Student: The target is a SufE family protein from Eggerthellaceae. Its site is a largely helical surface where aromatic and aliphatic side chains lie beside acidic ones, and the binder is an antibody Fv.

The target sequence is: MNPACEAQDALVADFEELDDPFFRYEYLLGLAAELPVMSEKDKKRAAKVEGCQSSVWMIVERNDDGTLSFAFESDTLIVRGVLRVMQIVFSERTPADILNCPFNLPARAGLDDLFEAQRRNGMRAIASAIFTQAERAR

The starting heavy and light chains are: VH: QVQLQESGPGLVKPSQTLSLTCSFSGFSLSTSGIAVGWIRQPSGKGLEWLAYIFFDDFKLYNPSLKSRLTISKDTSKNQVSLKITSVTAADTAVYFCARFTRRGPDYWGQGTLVTVSS VL: DIQMTQSTSSLSASVGDRVTITCRASQRIKNNVAWYQQKPGKAVKLLIYYASNLESGVPSRFSGSGSGTDYTLTISSLQQEDFATYFCQQTKTFPFTFGQGTKLEIK

Computed backbone of the complex, before any changes:
Amino acid sequence: MNPACEAQDALVADFEELDDPFFRYEYLLGLAAELPVMSEKDKKRAAKVEGCQSSVWMIVERNDDGTLSFAFESDTLIVRGVLRVMQIVFSERTPADILNCPFNLPARAGLDDLFEAQRRNGMRAIASAIFTQAERAR
Amino acid sequence: QVQLQESGPGLVKPSQTLSLTCSFSGFSLSTSGIAVGWIRQPSGKGLEWLAYIFFDDFKLYNPSLKSRLTISKDTSKNQVSLKITSVTAADTAVYFCARFTRRGPDYWGQGTLVTVSS
Amino acid sequence: DIQMTQSTSSLSASVGDRVTITCRASQRIKNNVAWYQQKPGKAVKLLIYYASNLESGVPSRFSGSGSGTDYTLTISSLQQEDFATYFCQQTKTFPFTFGQGTKLEIK
């Protein structure tokens, strides 16, 4: 039982119930509102994710129980929604659980139809950055 | 009262860039649930969706045309613009601006004819 | 892409007739179908959304039905102002695609 994959599967099911691209976009906006705003102080210490059309900031911290916590920020509202998805899937997971859960939600949830190729490449870059941090924390 | 109106060049030569502007009133592009965009109709043919844009600059393009399309907005002027590069005779059509919601394009402009001809 | 097919390009009818226009999707869709009325020189008008919901201000003689791949627009008693071209559109998946249109003509 991989809790990261269980969380991803649950989100895919939520998007699959939304058979309308407008509903899927609006669901992402709702998720964007859930993502905590990162202070300017935290942005200065955050890593900036390369390969994204938008600015994306990431902070990774190791918890006492061996799980990783991820904080994210972006200057683009819809990207904050995608970052909240990634936070739900990967934050508060062990490095092993993260590395054993490929991020395939965009294809499974029909979000590839919503995003142009540059935006899809950016999502892959964010996922790669998360996996790099999990690998380092192994 | 929701209204949209297209403005375009009428005639464009092959290989040039076609620029269109939509001016709208009776609503603003300021919240979720609404996009503004473009649909075209070549003479004697069906309707083809081109692109739309949301208040937060999220943009969707018809994949078959995406490499040639650019949509942009000016929220302060209630305007949305479309550019189509490298036009050919196949781009001759009536171009409609429309408001898009979950229901589809619910309010349309009257259309503006653009002819691509030498 | 999901193709929408209106197999009939034109129909002839008289005022007072019941008219049915059909539209077939190339794959199953969950009632994400809209119907539009187009007249020369006038803005296109949304009639029906989500297969069967009547848009505000549209006369009740218009109705929509269907499921899966097969959808219909019905005009229960045709009026003079209803002679126009009618398009279906799927609104499930990008790109949103339209049928080729059915022109409704007098006689």

What holds them together?

Tutor: All the structures and effects here are computational predictions, judged at the interface, and none is measured. Numbering is sequential along each chain. In CDR-H2, heavy Tyr52, Phe54, Phe55, Asp56, Phe58 and Leu60 together cover target Phe22, Tyr25, Leu77, Leu114 and Phe115. Heavy Gly33 and Arg102 engage target Glu26, and light Phe94 rests on target Pro21. Each step is compared with the baseline, the best design so far.

Student: Is heavy Ser30→Thr enhancing, neutral or detrimental for affinity?

Tutor: Detrimental, by prediction. This CDR-H1 serine has no lasting contact with the target. Threonine adds just a methyl group, yet the complex can no longer be modelled reliably, and the contacts don't explain why.

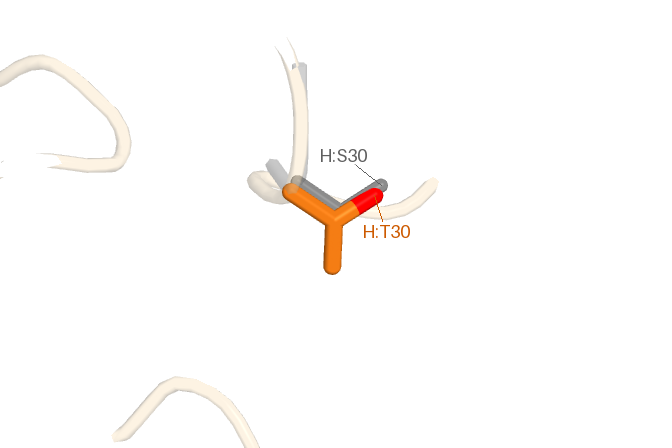
Heavy Ser30→Thr has no target residue near enough to draw; in close-ups the old side chain is gray, the new one orange and target residues blue. Dashes in these pictures mark polar contacts in a single prediction; the discussion ignores those that don't recur across predictions.

Student: What is the expected outcome of heavy Gly33→Asn?

Tutor: Binding is likely impaired. The backbone of this CDR-H1 glycine hydrogen-bonds to target Glu26, and the mutant has no dependable binding geometry. A side chain may crowd that close approach or reshape the loop.

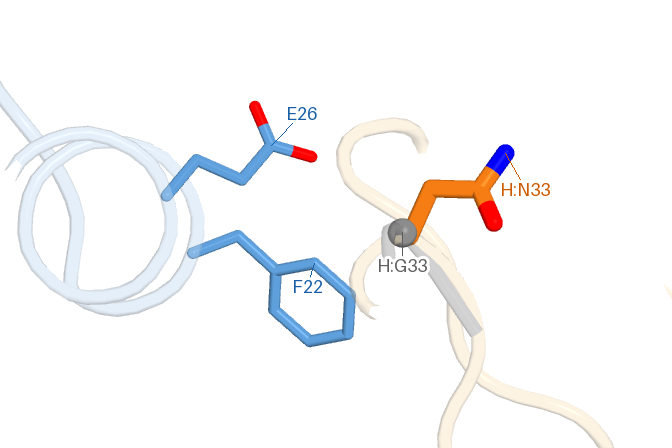
Heavy Gly33→Asn is shown with target Phe22 and Glu26.

Student: Does light Lys92→Leu reduce affinity?

Tutor: Yes, predicted affinity decreases. In CDR-L3, the lysine grazes target Asp19, Asp20 and Pro21, while with leucine the antibody's placement is uncertain. A positive charge probably suits this acidic stretch better than a hydrocarbon does.

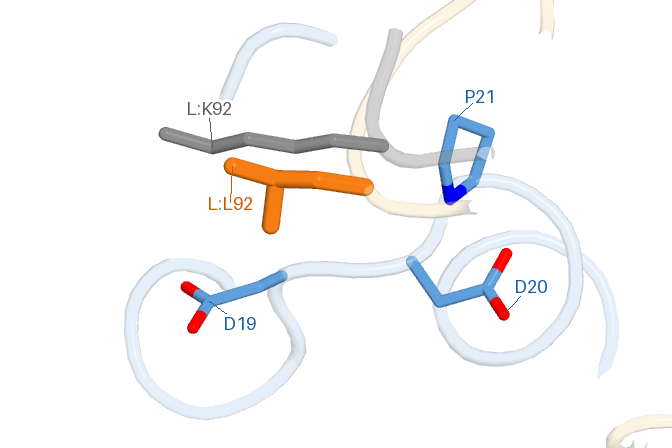
Light Lys92→Leu is shown with target Asp19, Asp20 and Pro21.

Student: How would you classify light Thr91→Ser?

Tutor: As enhancing in the model, so it enters the baseline. The CDR-L3 threonine just brushes target Asp20, and serine brushes both Asp20 and Pro21, although heavy Tyr52 loses its packing against target Phe22. Dropping the methyl may let the loop settle more comfortably, but such faint contacts leave the cause open.

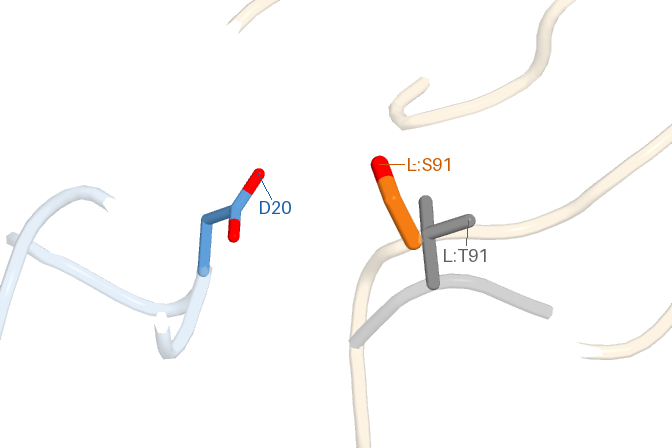
Light Thr91→Ser is shown with target Asp20.

Student: What should I expect from heavy Arg102→Tyr?

Tutor: Predicted binding is greatly impaired. This CDR-H3 arginine lies against target Phe22 and Phe23 and forms a salt bridge with Glu26. The tyrosine version yields no trustworthy complex, perhaps because a rigid, neutral ring supplies neither the charge nor the flexible reach.

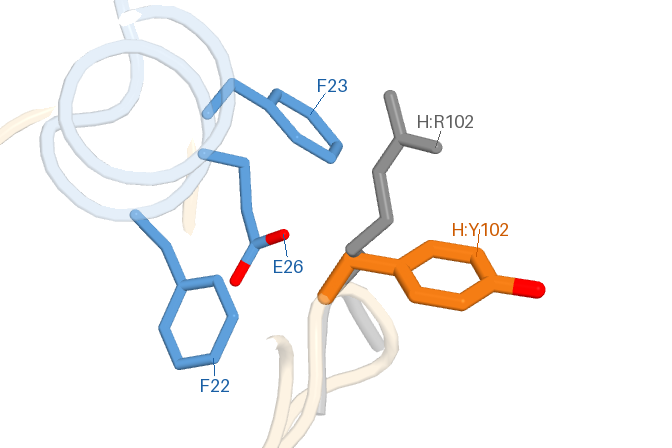
Heavy Arg102→Tyr is shown with target Phe22, Phe23 and Glu26.

Student: Does light Ser91→Arg lower affinity?

Tutor: Yes, computed affinity falls, so serine stays. Where serine only skims the surface, arginine makes a salt bridge with target Asp20, and heavy Tyr52 regains target Phe22. Those gains don't account for the result. Fitting and desolvating a large charged group may cost more than the bridge returns.

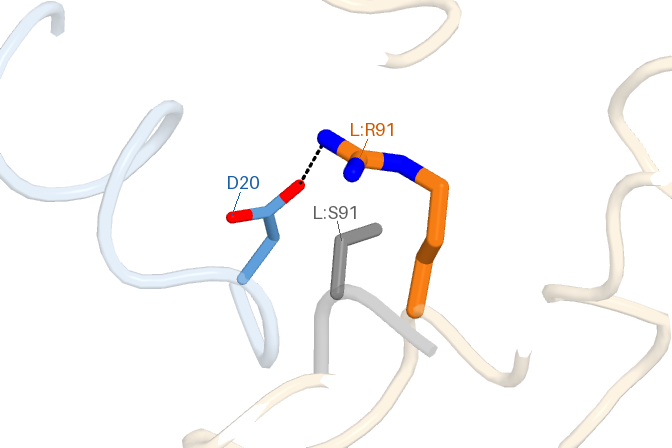
Light Ser91→Arg is shown with target Asp20.

Student: Is heavy Phe54→Trp enhancing, neutral or detrimental?

Tutor: Strongly detrimental, as modelled. The CDR-H2 phenylalanine nestles against target Phe22 and Tyr25, and with tryptophan no clear binding mode emerges. Both are aromatic, so the larger size or different shape of the indole is the likely trouble.

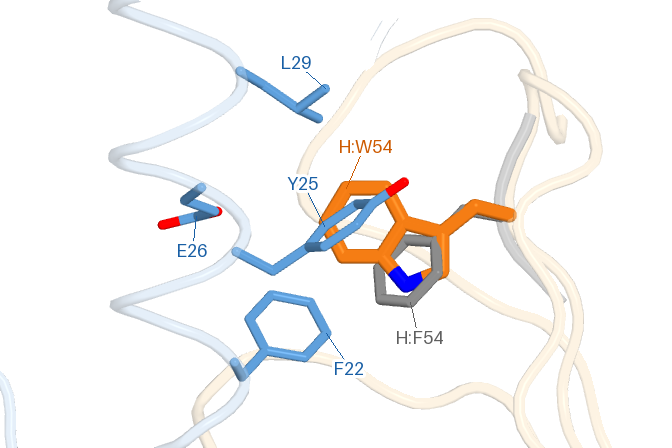
Heavy Phe54→Trp is shown with target Phe22, Tyr25, Glu26 and Leu29.

Student: How does heavy Ala35→Leu compare with the baseline?

Tutor: It is expected to bind far worse. This CDR-H1 alanine only just reaches target Phe22. Leucine offers more hydrophobic surface, but the mutant cannot be placed with confidence, which suggests little room for a branched side chain.

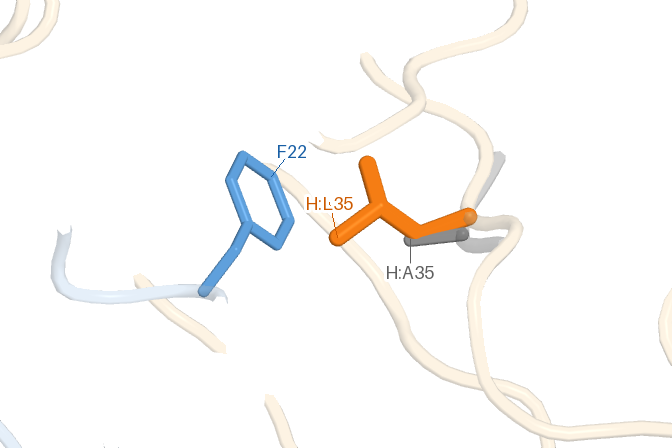
Heavy Ala35→Leu is shown with target Phe22.

Student: Does light Thr93→Trp weaken binding?

Tutor: Yes, in the prediction. The CDR-L3 threonine has a glancing contact with target Pro21, whereas tryptophan finds no steady partner, and heavy Phe58 loses a contact it has in the baseline with target Ile78. The bulky ring may shift how the antibody sits.

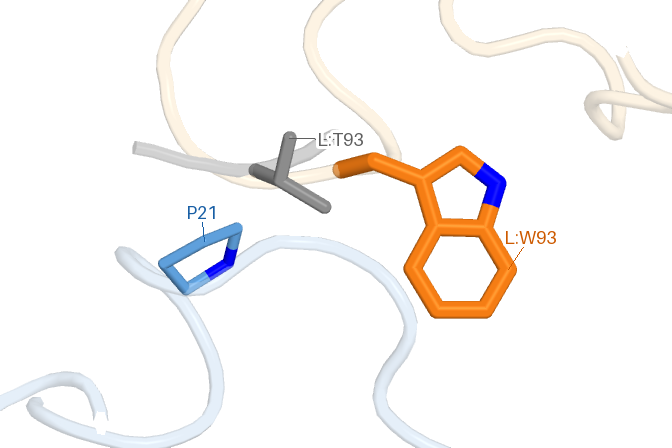
Light Thr93→Trp is shown with target Pro21.

Student: How would you classify heavy Arg102→Ile?

Tutor: As detrimental to predicted affinity. Arginine's packing on target Phe22 and Phe23 and its bridge to Glu26 give way to an ill-defined complex. Isoleucine is hydrophobic but short and uncharged. Taken with tyrosine, it suggests that nonpolar surface alone cannot replace this arginine.

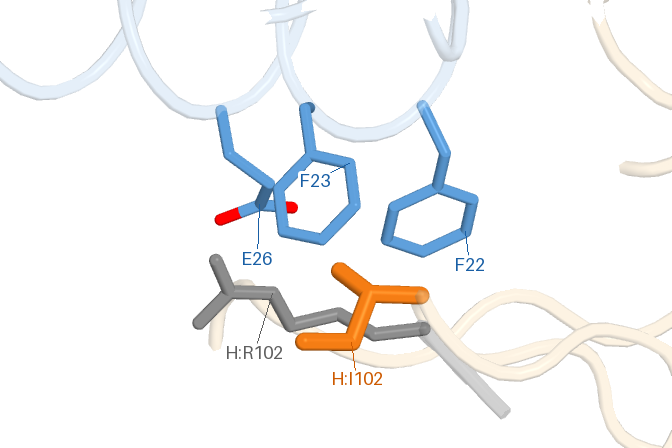
Heavy Arg102→Ile is shown with target Phe22, Phe23 and Glu26.

Student: What is the expected outcome of light Phe94→Leu?

Tutor: Modelled binding is much improved, and the mutation joins light Ser91 in the baseline. Both side chains sit against target Pro21 from CDR-L3, so no new partner explains the gain. The smaller, more pliable leucine may fit the proline ring better.

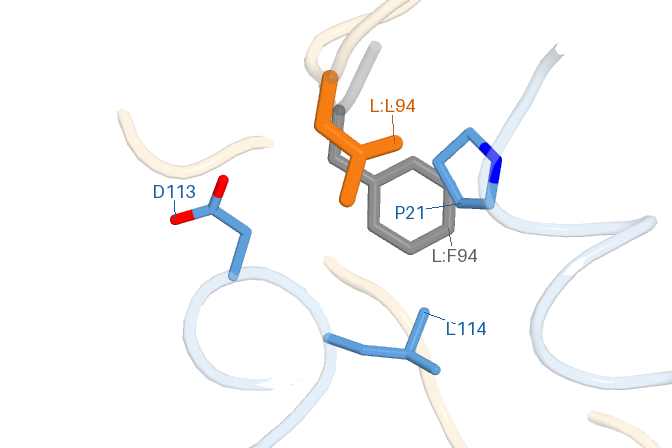
Light Phe94→Leu is shown with target Pro21, Asp113 and Leu114.

Student: Does heavy Asp56→Leu reduce affinity?

Tutor: Yes, predicted affinity drops sharply. This CDR-H2 aspartate hydrogen-bonds to target Tyr25 and lies against that ring and Leu77. Leucine is similar in size but cannot accept a hydrogen bond, which may be why the mutant has no convincing bound arrangement.

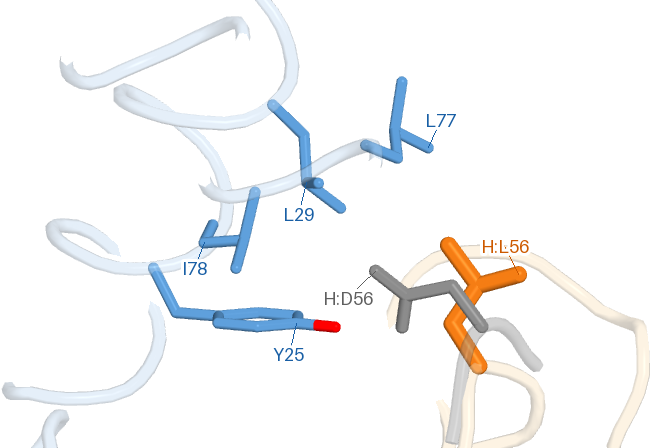
Heavy Asp56→Leu is shown with target Tyr25, Leu29, Leu77 and Ile78.

Student: Is heavy Thr101→Trp enhancing, neutral or detrimental?

Tutor: The prediction is severely detrimental. The CDR-H3 threonine lightly touches target Phe22, while tryptophan holds no stable contact and the interface rearranges. Heavy Phe100 and light Phe96 now meet target Phe22, but heavy Arg102 leaves it, heavy Gly33 loses its bond to target Glu26, and light Leu94 comes off target Pro21. The new packing apparently cannot repay those losses.

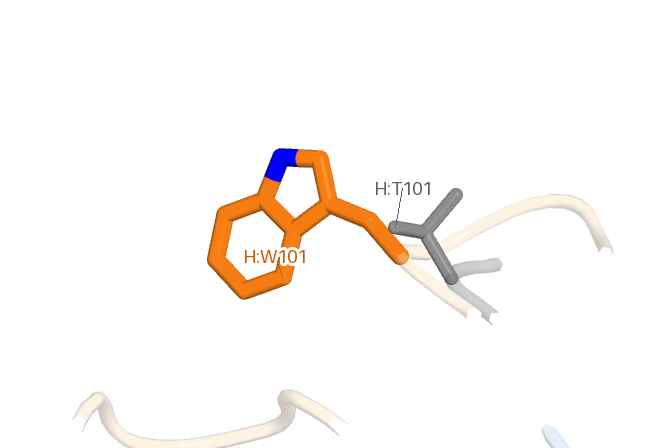
Heavy Thr101→Trp is shown with the old binder laid onto the new pose and no target residue near enough to draw.

Student: What should I expect from light Asn32→Tyr?

Tutor: Much poorer predicted binding. In CDR-L1, the asparagine sits at the fringe of target Asp19 and Asp20. With tyrosine the docking becomes unreliable, possibly because the ring is too large for a spot that suits a compact amide.

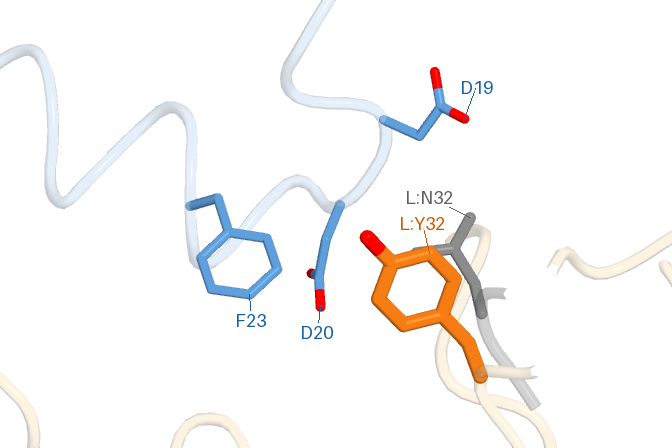
Light Asn32→Tyr is shown with target Asp19, Asp20 and Phe23.

Student: Does heavy Asp56→Ile lower affinity?

Tutor: Yes, computed affinity falls steeply. Isoleucine cannot keep aspartate's hydrogen bond to target Tyr25, and the complex is again poorly defined. Two hydrophobic replacements faring alike suggest that the polar group matters, even beside target Leu77.

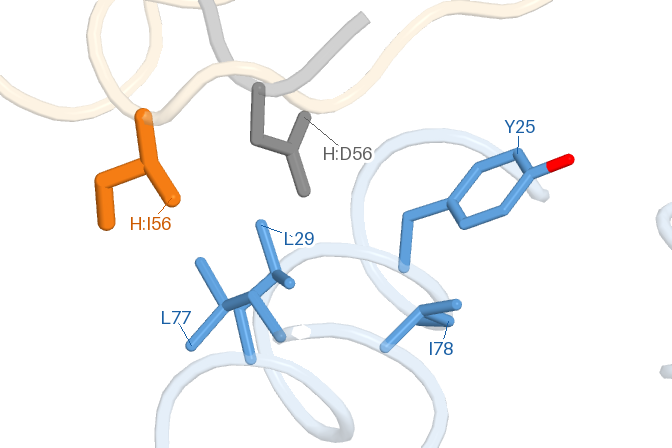
Heavy Asp56→Ile is shown with target Tyr25, Leu29, Leu77 and Ile78.

Student: How would you classify light Phe96→Tyr?

Tutor: As strongly enhancing in the model, so it is carried into the baseline. This CDR-L3 ring keeps its packing against target Pro21 and gains a hydrogen bond to Asp20. The added hydroxyl probably explains the benefit, giving the carboxylate a partner with little change in shape.

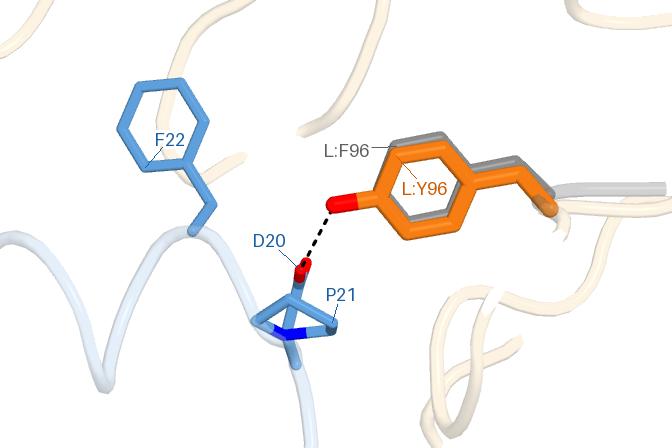
Light Phe96→Tyr is shown with target Asp20, Pro21 and Phe22.

Student: What is the expected outcome of heavy Ala35→Leu on this baseline?

Tutor: Predicted binding is again greatly impaired, so alanine stays. This time leucine does press on target Phe22, which alanine hardly reaches, and heavy Phe54 gains target Leu29. However, heavy Tyr52, back on target Phe22 in this baseline, loses it, and heavy Phe58 loses target Ile78 and Phe115. Leucine seems to act as a wedge that displaces CDR-H2.

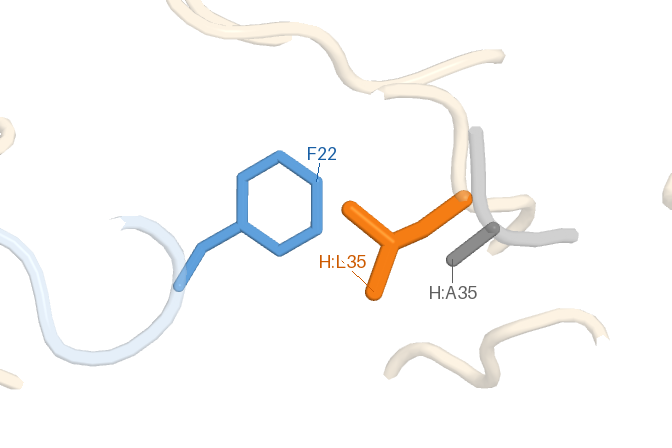
Heavy Ala35→Leu is shown beside target Phe22.

Student: Which design comes out best overall?

Tutor: The one with light Thr91→Ser/Phe94→Leu/Phe96→Tyr and an unchanged heavy chain. It is predicted to bind far better than the start, and its interface is modelled with confidence.

Its sequences are: VH: QVQLQESGPGLVKPSQTLSLTCSFSGFSLSTSGIAVGWIRQPSGKGLEWLAYIFFDDFKLYNPSLKSRLTISKDTSKNQVSLKITSVTAADTAVYFCARFTRRGPDYWGQGTLVTVSS VL: DIQMTQSTSSLSASVGDRVTITCRASQRIKNNVAWYQQKPGKAVKLLIYYASNLESGVPSRFSGSGSGTDYTLTISSLQQEDFATYFCQQSKTLPYTFGQGTKLEIK

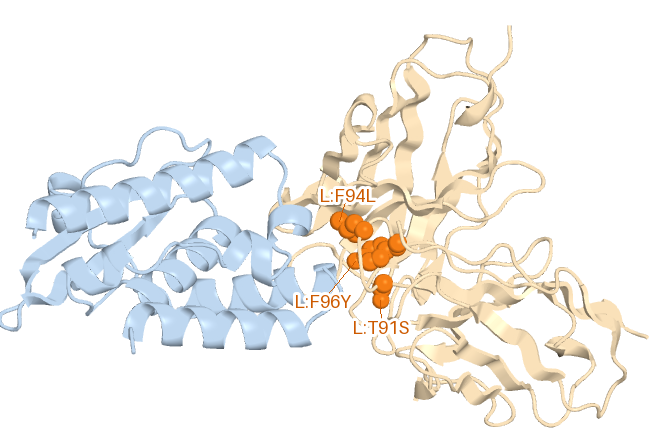
The whole final complex is shown with the target pale blue, the binder pale orange and the side chains that differ from the start as orange spheres.

Student: So what does this target want from a binder?

Tutor: The predictions favor a largely aromatic CDR-H2 over the hydrophobic patch. Heavy Tyr52 and Phe54 cover target Phe22, heavy Phe55 meets target Leu29 and Leu77, and heavy Phe58 spans target Tyr25, Ile78, Leu114 and Phe115. Of these, only Phe54 is probed by mutation. Among the rings, heavy Asp56 supplies a hydrogen bond acceptor for target Tyr25.

They also favor glycine at heavy 33, bonding through its backbone to target Glu26, and arginine at heavy 102, against target Phe22 and Phe23. That arginine's salt bridge is absent from the final model, so its shape may count as well as its charge.

Around target Asp19, Asp20 and Pro21, they favor modest refinements of CDR-L3: hydroxyls at light Ser91 and Tyr96, both bonded to target Asp20 in the final model, leucine at light 94 against target Pro21, and a positive light Lys92, which ends up in a salt bridge with target Asp19.

They disfavor trading the charged contacts for hydrophobic side chains, and adding bulk at heavy 33, 35, 54 and 101 or light 32, 91 and 93. A new contact seems to pay best when it leaves the surrounding fit intact.